The binder covers a patch of helix, strand and loop on a peptidase A2 domain-containing protein from candidate division NC10. Valines, isoleucines, prolines and a tryptophan make much of this surface nonpolar, while arginines and an aspartate add charge.

Target sequence: MGTFSVAVTVAHPTEPGSTARLELLVDTGATISFVPADVLANLGIEPRWAEREFETASGAVIRRRVGVASLAVDGHETITPVVFGEPGDAKVLGAVALDSLGLVVDPIARRLIPRRFLALREFLTLR

Starting binder, a 69-residue miniprotein: MEEFWQRAYELFAELAREAAEKGNARALEILAEAAMNSRDFKNRNDILDEEVQEEVRGIVEDAIEEIRR

In the binder's first helix, Gln6, Tyr9, Ala13 and Ala16 meet the target. In its second, Leu28, Ala32 and Met36 cover nonpolar groups, while Glu29, Arg39 and Asp40 form salt bridges to target Arg48, Asp99 and Arg52, respectively. Every structure here is modeled, and every verdict on binding is a prediction drawn from those models, not a measurement. Each design changes the running best, initially the starting binder.

The first change is A25M, in the second helix, where Ala25 only grazes target Arg48. It is predicted to be beneficial and becomes the running best. Met25 rests against target Pro13, Thr14 and Arg48, so the longer, flexible side chain probably covers loop surface that alanine cannot reach.

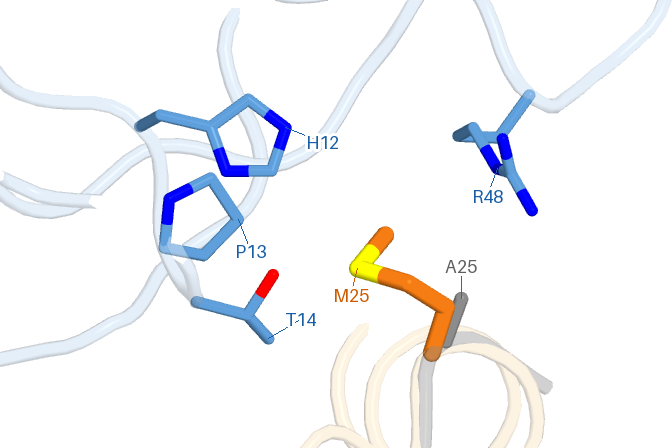
A25M beside target Pro13, Thr14 and Arg48, with the old side chain gray, the new one orange and target residues blue. Throughout, dashed lines are the polar contacts of just the one model drawn; the text goes by what most predictions agree on, which may be fewer bonds.

Next comes A20E+R39Y+N43H. Ala20 lightly touches target Pro13, Thr14 and Ile79; Arg39 lies against target Thr31, Ala95 and Val96 while pairing with Asp99; Asn43 brushes Thr31. The design scores below the running best. Tyr39 keeps the packing without the salt bridge, His43 has no lasting contact, and Glu20 packs against Pro13 and Ile79 but approaches target Glu77. Repulsion between these two acids may contribute.

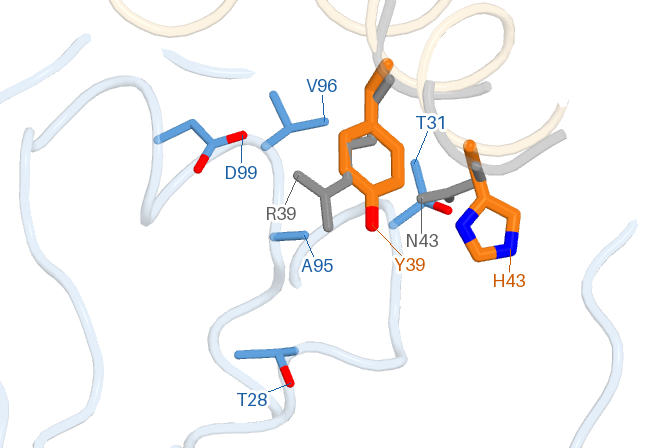
R39Y+N43H with target Thr31, Ala95, Val96 and Asp99.

L28Y replaces a leucine seated against target Pro13 and Ile79. It is predicted to diminish binding sharply. No reliable bound arrangement emerges, so new contacts are unknown, but the site may be too tight for a rigid aromatic ring.

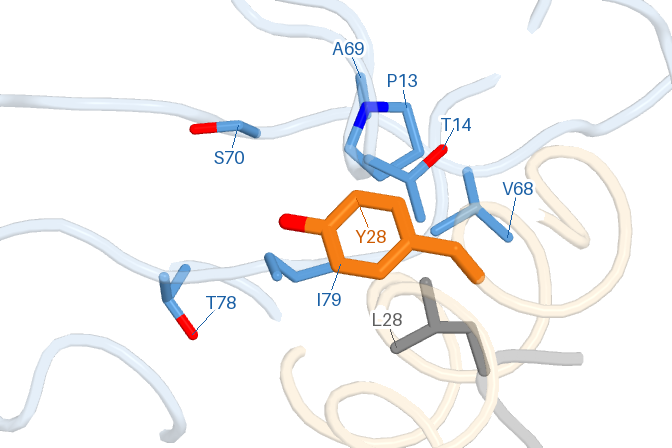
L28Y laid onto the earlier pose, near target Pro13, Val68 and Ile79.

N37F alters a second-helix asparagine that just reaches target Arg52. The change is predicted to be about neutral and is not kept. Phe37 finds no steady partner, which suggests that its added nonpolar surface goes unused.

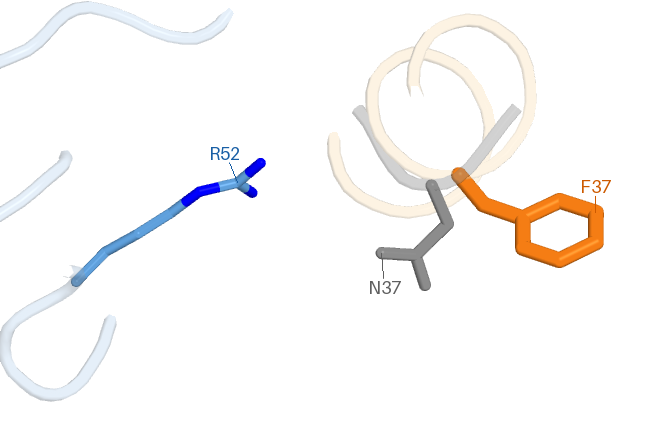
N37F near target Arg52.

Q6G removes a first-helix side chain that leans on target Arg115. The design scores about level with the running best, which stands. Gly6 retains only a glancing contact with that arginine, so the glutamine's packing seems to be worth little.

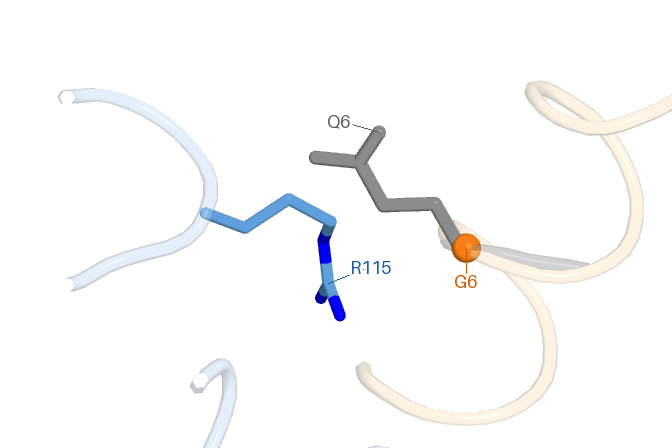
Q6G beside target Arg115.

N43I puts a branched nonpolar residue where Asn43 skims target Thr31. It is computed to make little difference and is set aside. Ile43 makes no persistent contact, as might be expected at the edge of an interface.

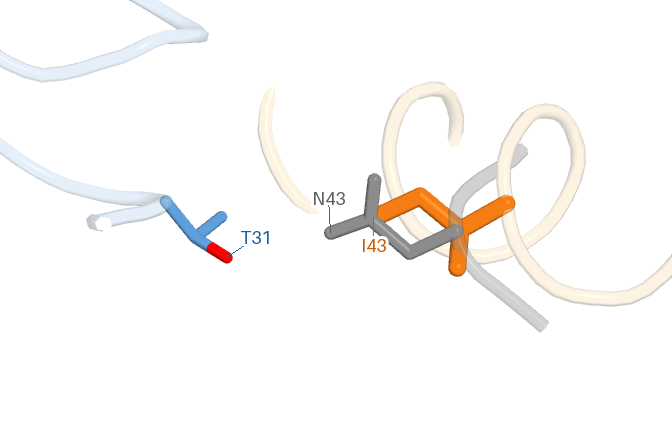
N43I near target Thr31.

E29D shortens an acid that lies against target Arg48 and Trp49 and pairs with the arginine. The predicted effect is roughly neutral, and Glu29 stays. Asp29 preserves both the packing and the salt bridge, apparently making one methylene group dispensable.

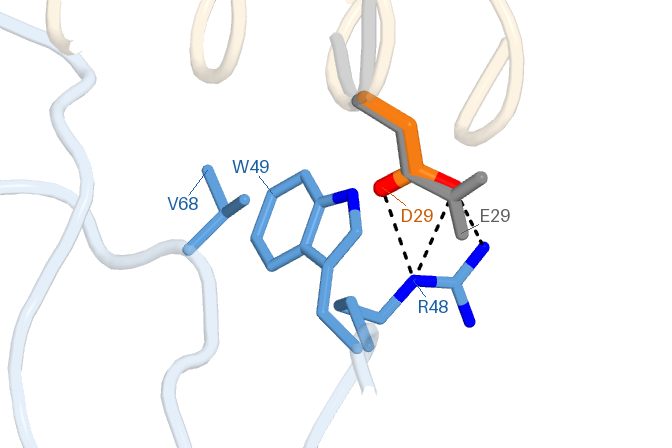
E29D with target Arg48, Trp49 and Val68.

Q6W+A20L+M25L+M36Q spans both helices. On the target, Gln6 meets Arg115, Ala20 and Met25 adjoin the Pro13 loop, and Met36 nestles among Ile32, Trp49, Val66 and Pro81. The design scores far below the running best and yields no trustworthy complex. Burying a polar amide at position 36 is a plausible cost, although any of the four changes could contribute.

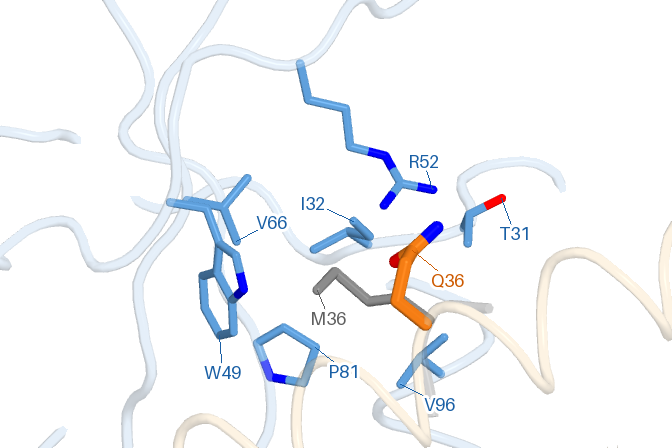
M36Q laid onto the earlier pose, among target Ile32, Trp49, Val66 and Pro81.

Y9F+A16E+L28R+M36F changes Tyr9, which rests on target Asp99, and Ala16, which grazes target Ile79, along with Leu28 and Met36 in their nonpolar sites. It is predicted to be strongly deleterious, and the binder cannot be placed with confidence. Two new charges near Ile79 may be hard to bury, but their effects cannot be separated from the rest.

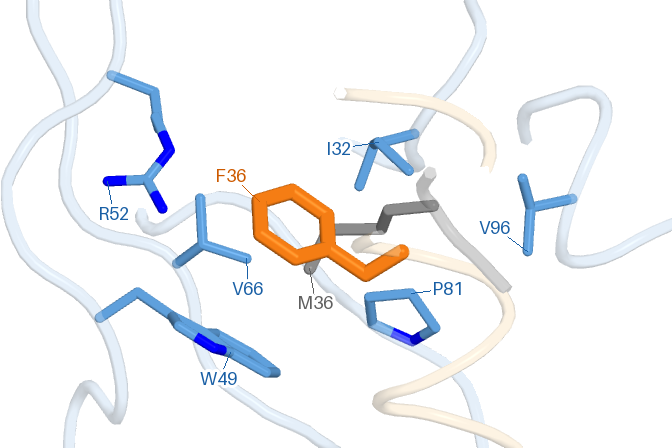
M36F with target Ile32, Trp49, Val66 and Pro81.

R39Q removes the charge from the second-helix residue that pairs with target Asp99. It is predicted to boost binding and is carried forward. Gln39 still lies against target Thr31, Ala95 and Val96 and now hydrogen-bonds to Asp99, although binder Lys42 comes near the like charge of target Arg115. A neutral amide may cost less than arginine to draw out of water into this partly nonpolar site.

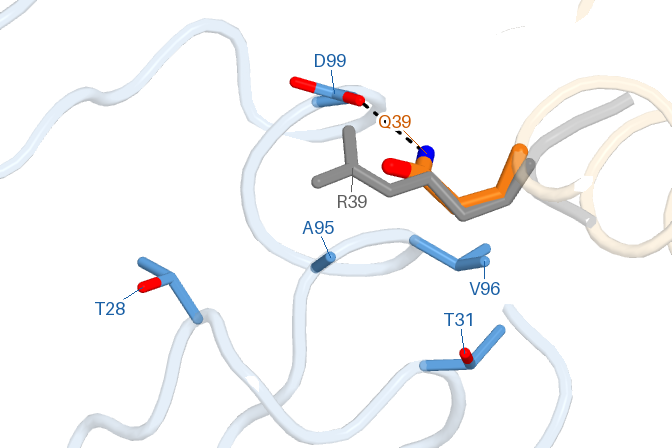
R39Q with target Thr31, Ala95, Val96 and Asp99.

A35M lengthens a second-helix alanine in faint contact with target Val96. The design scores about the same as the running best and is not adopted. Met35 does settle against the valine, so an added contact alone need not bring a gain.

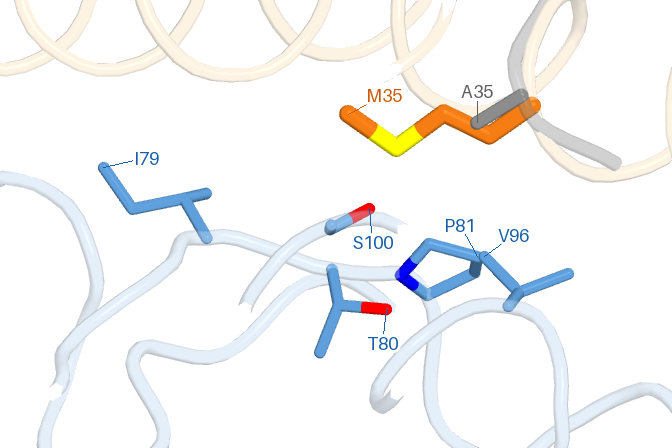
A35M near target Pro81, Val96 and Ser100.

Y9F takes the hydroxyl off the ring lying against target Asp99. It is predicted to be essentially neutral, leaving the running best unchanged. Phe9 keeps the contact, suggesting that the ring suffices, while binder Gln39 loses its hydrogen bond to Asp99 at no evident cost.

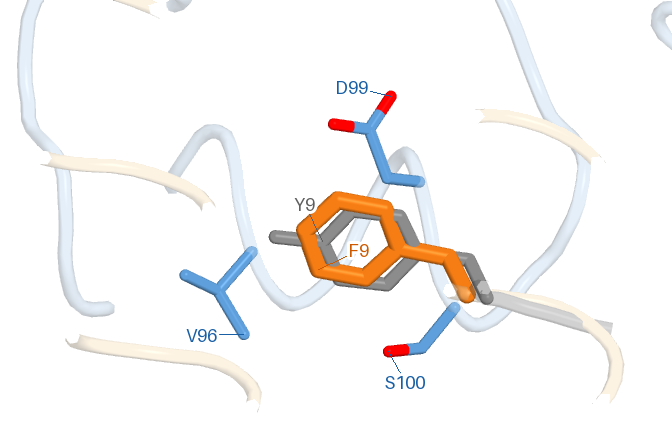
Y9F beside target Val96, Asp99 and Ser100.

In A13K+A20L+E29D, Ala13 starts out brushing target Thr78 and Ser100, Ala20 skims the target's Pro13 loop and Ile79, and Glu29 pairs with target Arg48. The combination is computed to be highly unfavorable, with no dependable binding mode. Because E29D alone is tolerated, crowding by one or both enlarged first-helix residues is the likelier cause.

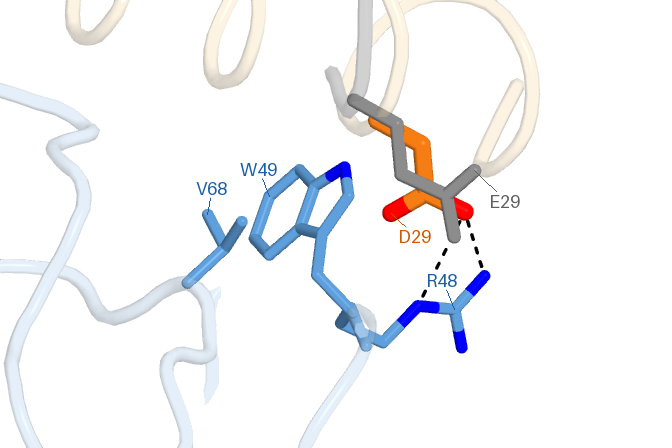
E29D beside target Arg48 and Trp49.

L48P changes a binder loop residue that has no regular contact with the target. The design scores close to the running best and is not retained. Binder Pro48 likewise stays off the interface, probably explaining the indifference, though a hydrogen bond from binder Glu33 to target Trp49 disappears.

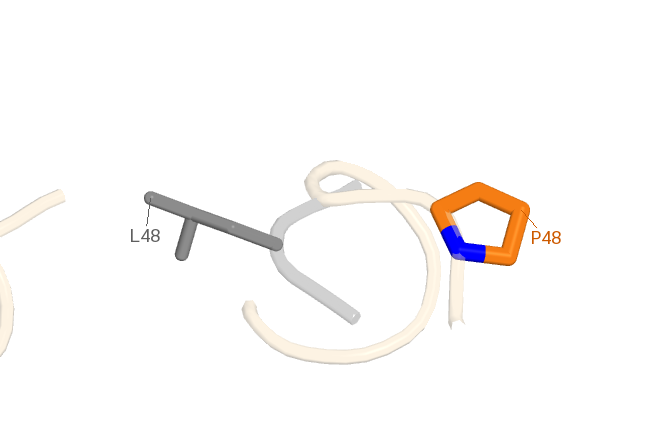
L48P with the old binder laid onto the new pose and no target residue close enough to draw.

A20L+L28V+Q39M alters two residues facing target Pro13 and Ile79, plus the glutamine bonded to target Asp99. It is predicted to diminish binding greatly. Leu20 packs more fully than alanine, and binder Arg17 gains contact with Ile79 and a salt bridge to target Glu77. However, Val28 merely grazes target Val68, and Met39 packs without the hydrogen bond. Losing the Leu28 contacts may be a major cost, though this is not isolated.

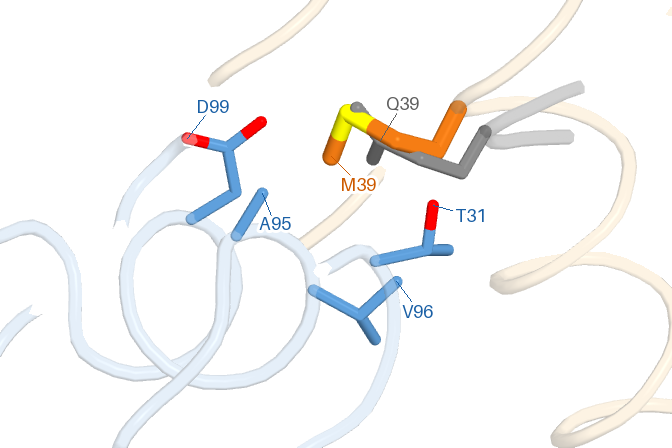
Q39M with target Thr31, Ala95, Val96 and Asp99.

In Q6G+E10D+A35M+N37E, Gln6 initially leans on target Arg115 and Ala35 just reaches target Val96, while Glu10 and Asn37 have no steady partners. The design scores above the running best and replaces it. Arg115 now forms a hydrogen bond with the Gly6 backbone and a salt bridge with Asp10; Met35 covers Val96, and Glu37 remains free. Binder Tyr9 and Ala13 settle onto target Ser100, and binder Asn43 hydrogen-bonds to target Thr31. The Gln39 bond to Asp99 is lost, as is the closeness of Lys42 to Arg115. Since Q6G and A35M are each about neutral alone, the gain may come from the new salt bridge or from changes acting together.

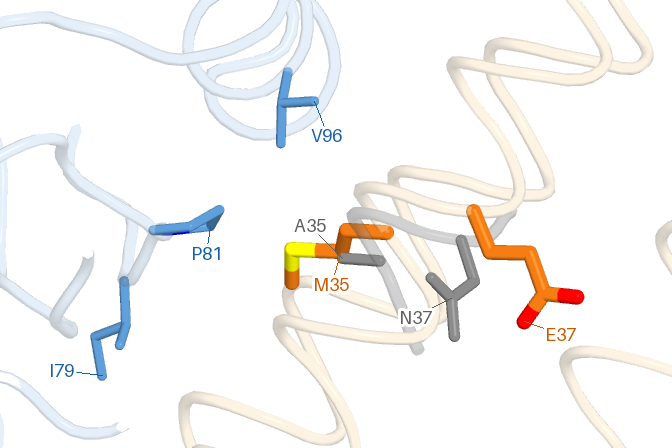
A35M+N37E with target Ile79, Pro81 and Val96.

Y9F+A20G+E29R trims Tyr9, on target Asp99 and Ser100, and Ala20, on target Ile79, and reverses the charge paired with target Arg48. It is computed to be favorable, and all three changes are kept. Phe9 retains only the Asp99 contact, and Gly20 touches the target lightly. Arg29 still lies along target Arg48 and Trp49, exchanging the salt bridge for a hydrogen bond to the Arg48 backbone. That bond or extra room at position 20 may help, but the contacts do not settle which.

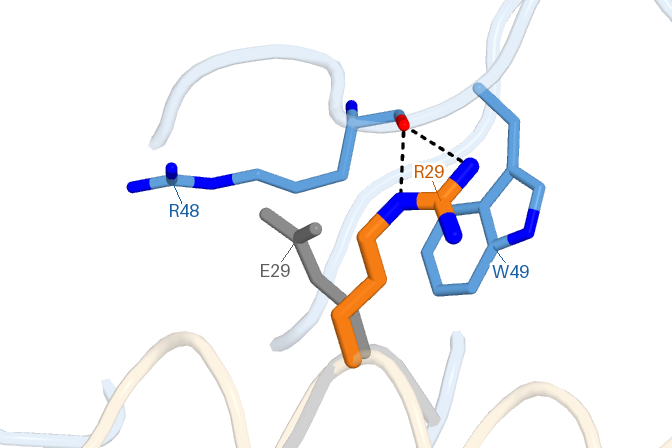
E29R beside target Arg48 and Trp49.

G6A+G20R+E33D+M35Q changes Gly6 and Glu33, hydrogen-bonded to target Arg115 and Trp49, respectively, along with Gly20 near target Pro13 and Met35 on target Val96. It is predicted to be deleterious. Arg20 pairs with target Glu77, Gln35 adds a hydrogen bond to target Ser100, and Asp33 holds Trp49. Yet Ala6 lacks the backbone bond, and binder Ala13, Leu28 and Arg29 each lose packing. The new polar contacts may come at the expense of overall fit.

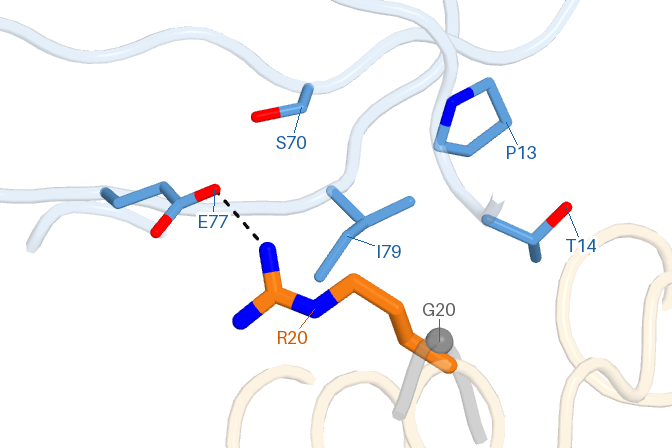
G20R with target Pro13, Glu77 and Ile79.

A16V enlarges a first-helix alanine that lightly meets target Ile79. The design scores far below the running best, and no convincing complex results. Branched valine may not fit where the helix passes the target strand, and it also favors helices less than alanine does.

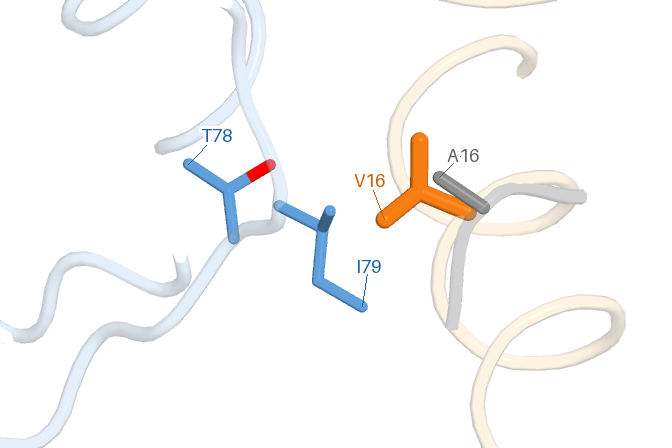
A16V laid onto the earlier pose, beside target Thr78 and Ile79.

The best design overall carries Q6G+Y9F+E10D+A20G+A25M+E29R+A35M+N37E+R39Q. It scores far above the starting binder, and its interface is modeled with confidence.

Final sequence: MEEFWGRAFDLFAELAREAGEKGNMRALRILAEAMMESQDFKNRNDILDEEVQEEVRGIVEDAIEEIRR

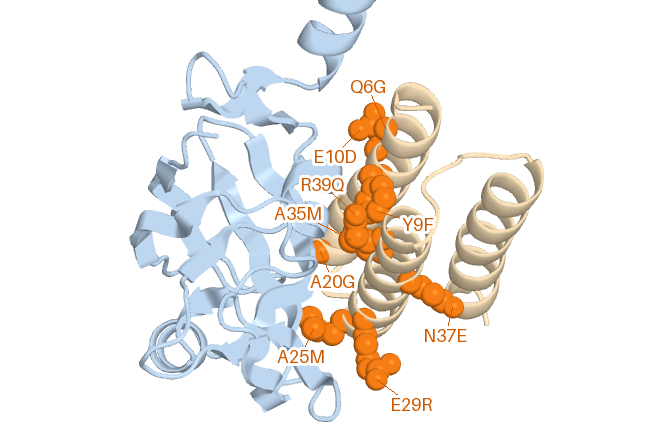
The final complex, with the target pale blue, the binder pale orange and side chains that differ from the start as orange spheres.

Against this target, the predictions favor a nonpolar face on the binder's second helix: Met25 on the target's Pro13 loop, Leu28 against target Pro13 and Ile79, and Ala32 and Met36 over target Trp49 and Pro81. Single changes support methionine over alanine at position 25 and glutamine over arginine at 39. Position 29 accepts either charge, with packing on target Arg48 and Trp49 common to both. Around this core, the best model links binder Gly6 and Asp10 to target Arg115, and binder Glu33, Asp40, Lys42 and Asn43 to target Trp49, Arg52, Asp99 and Thr31, respectively.

On the first helix, the predictions accept either tyrosine or phenylalanine at 9 and favor small residues at 13, 16 and 20. The clearest things to avoid are valine at 16 and tyrosine at 28. Enlarging 13 or 20, shortening or charging 28, and replacing Met36 also look unfavorable, though that evidence comes only from combined changes.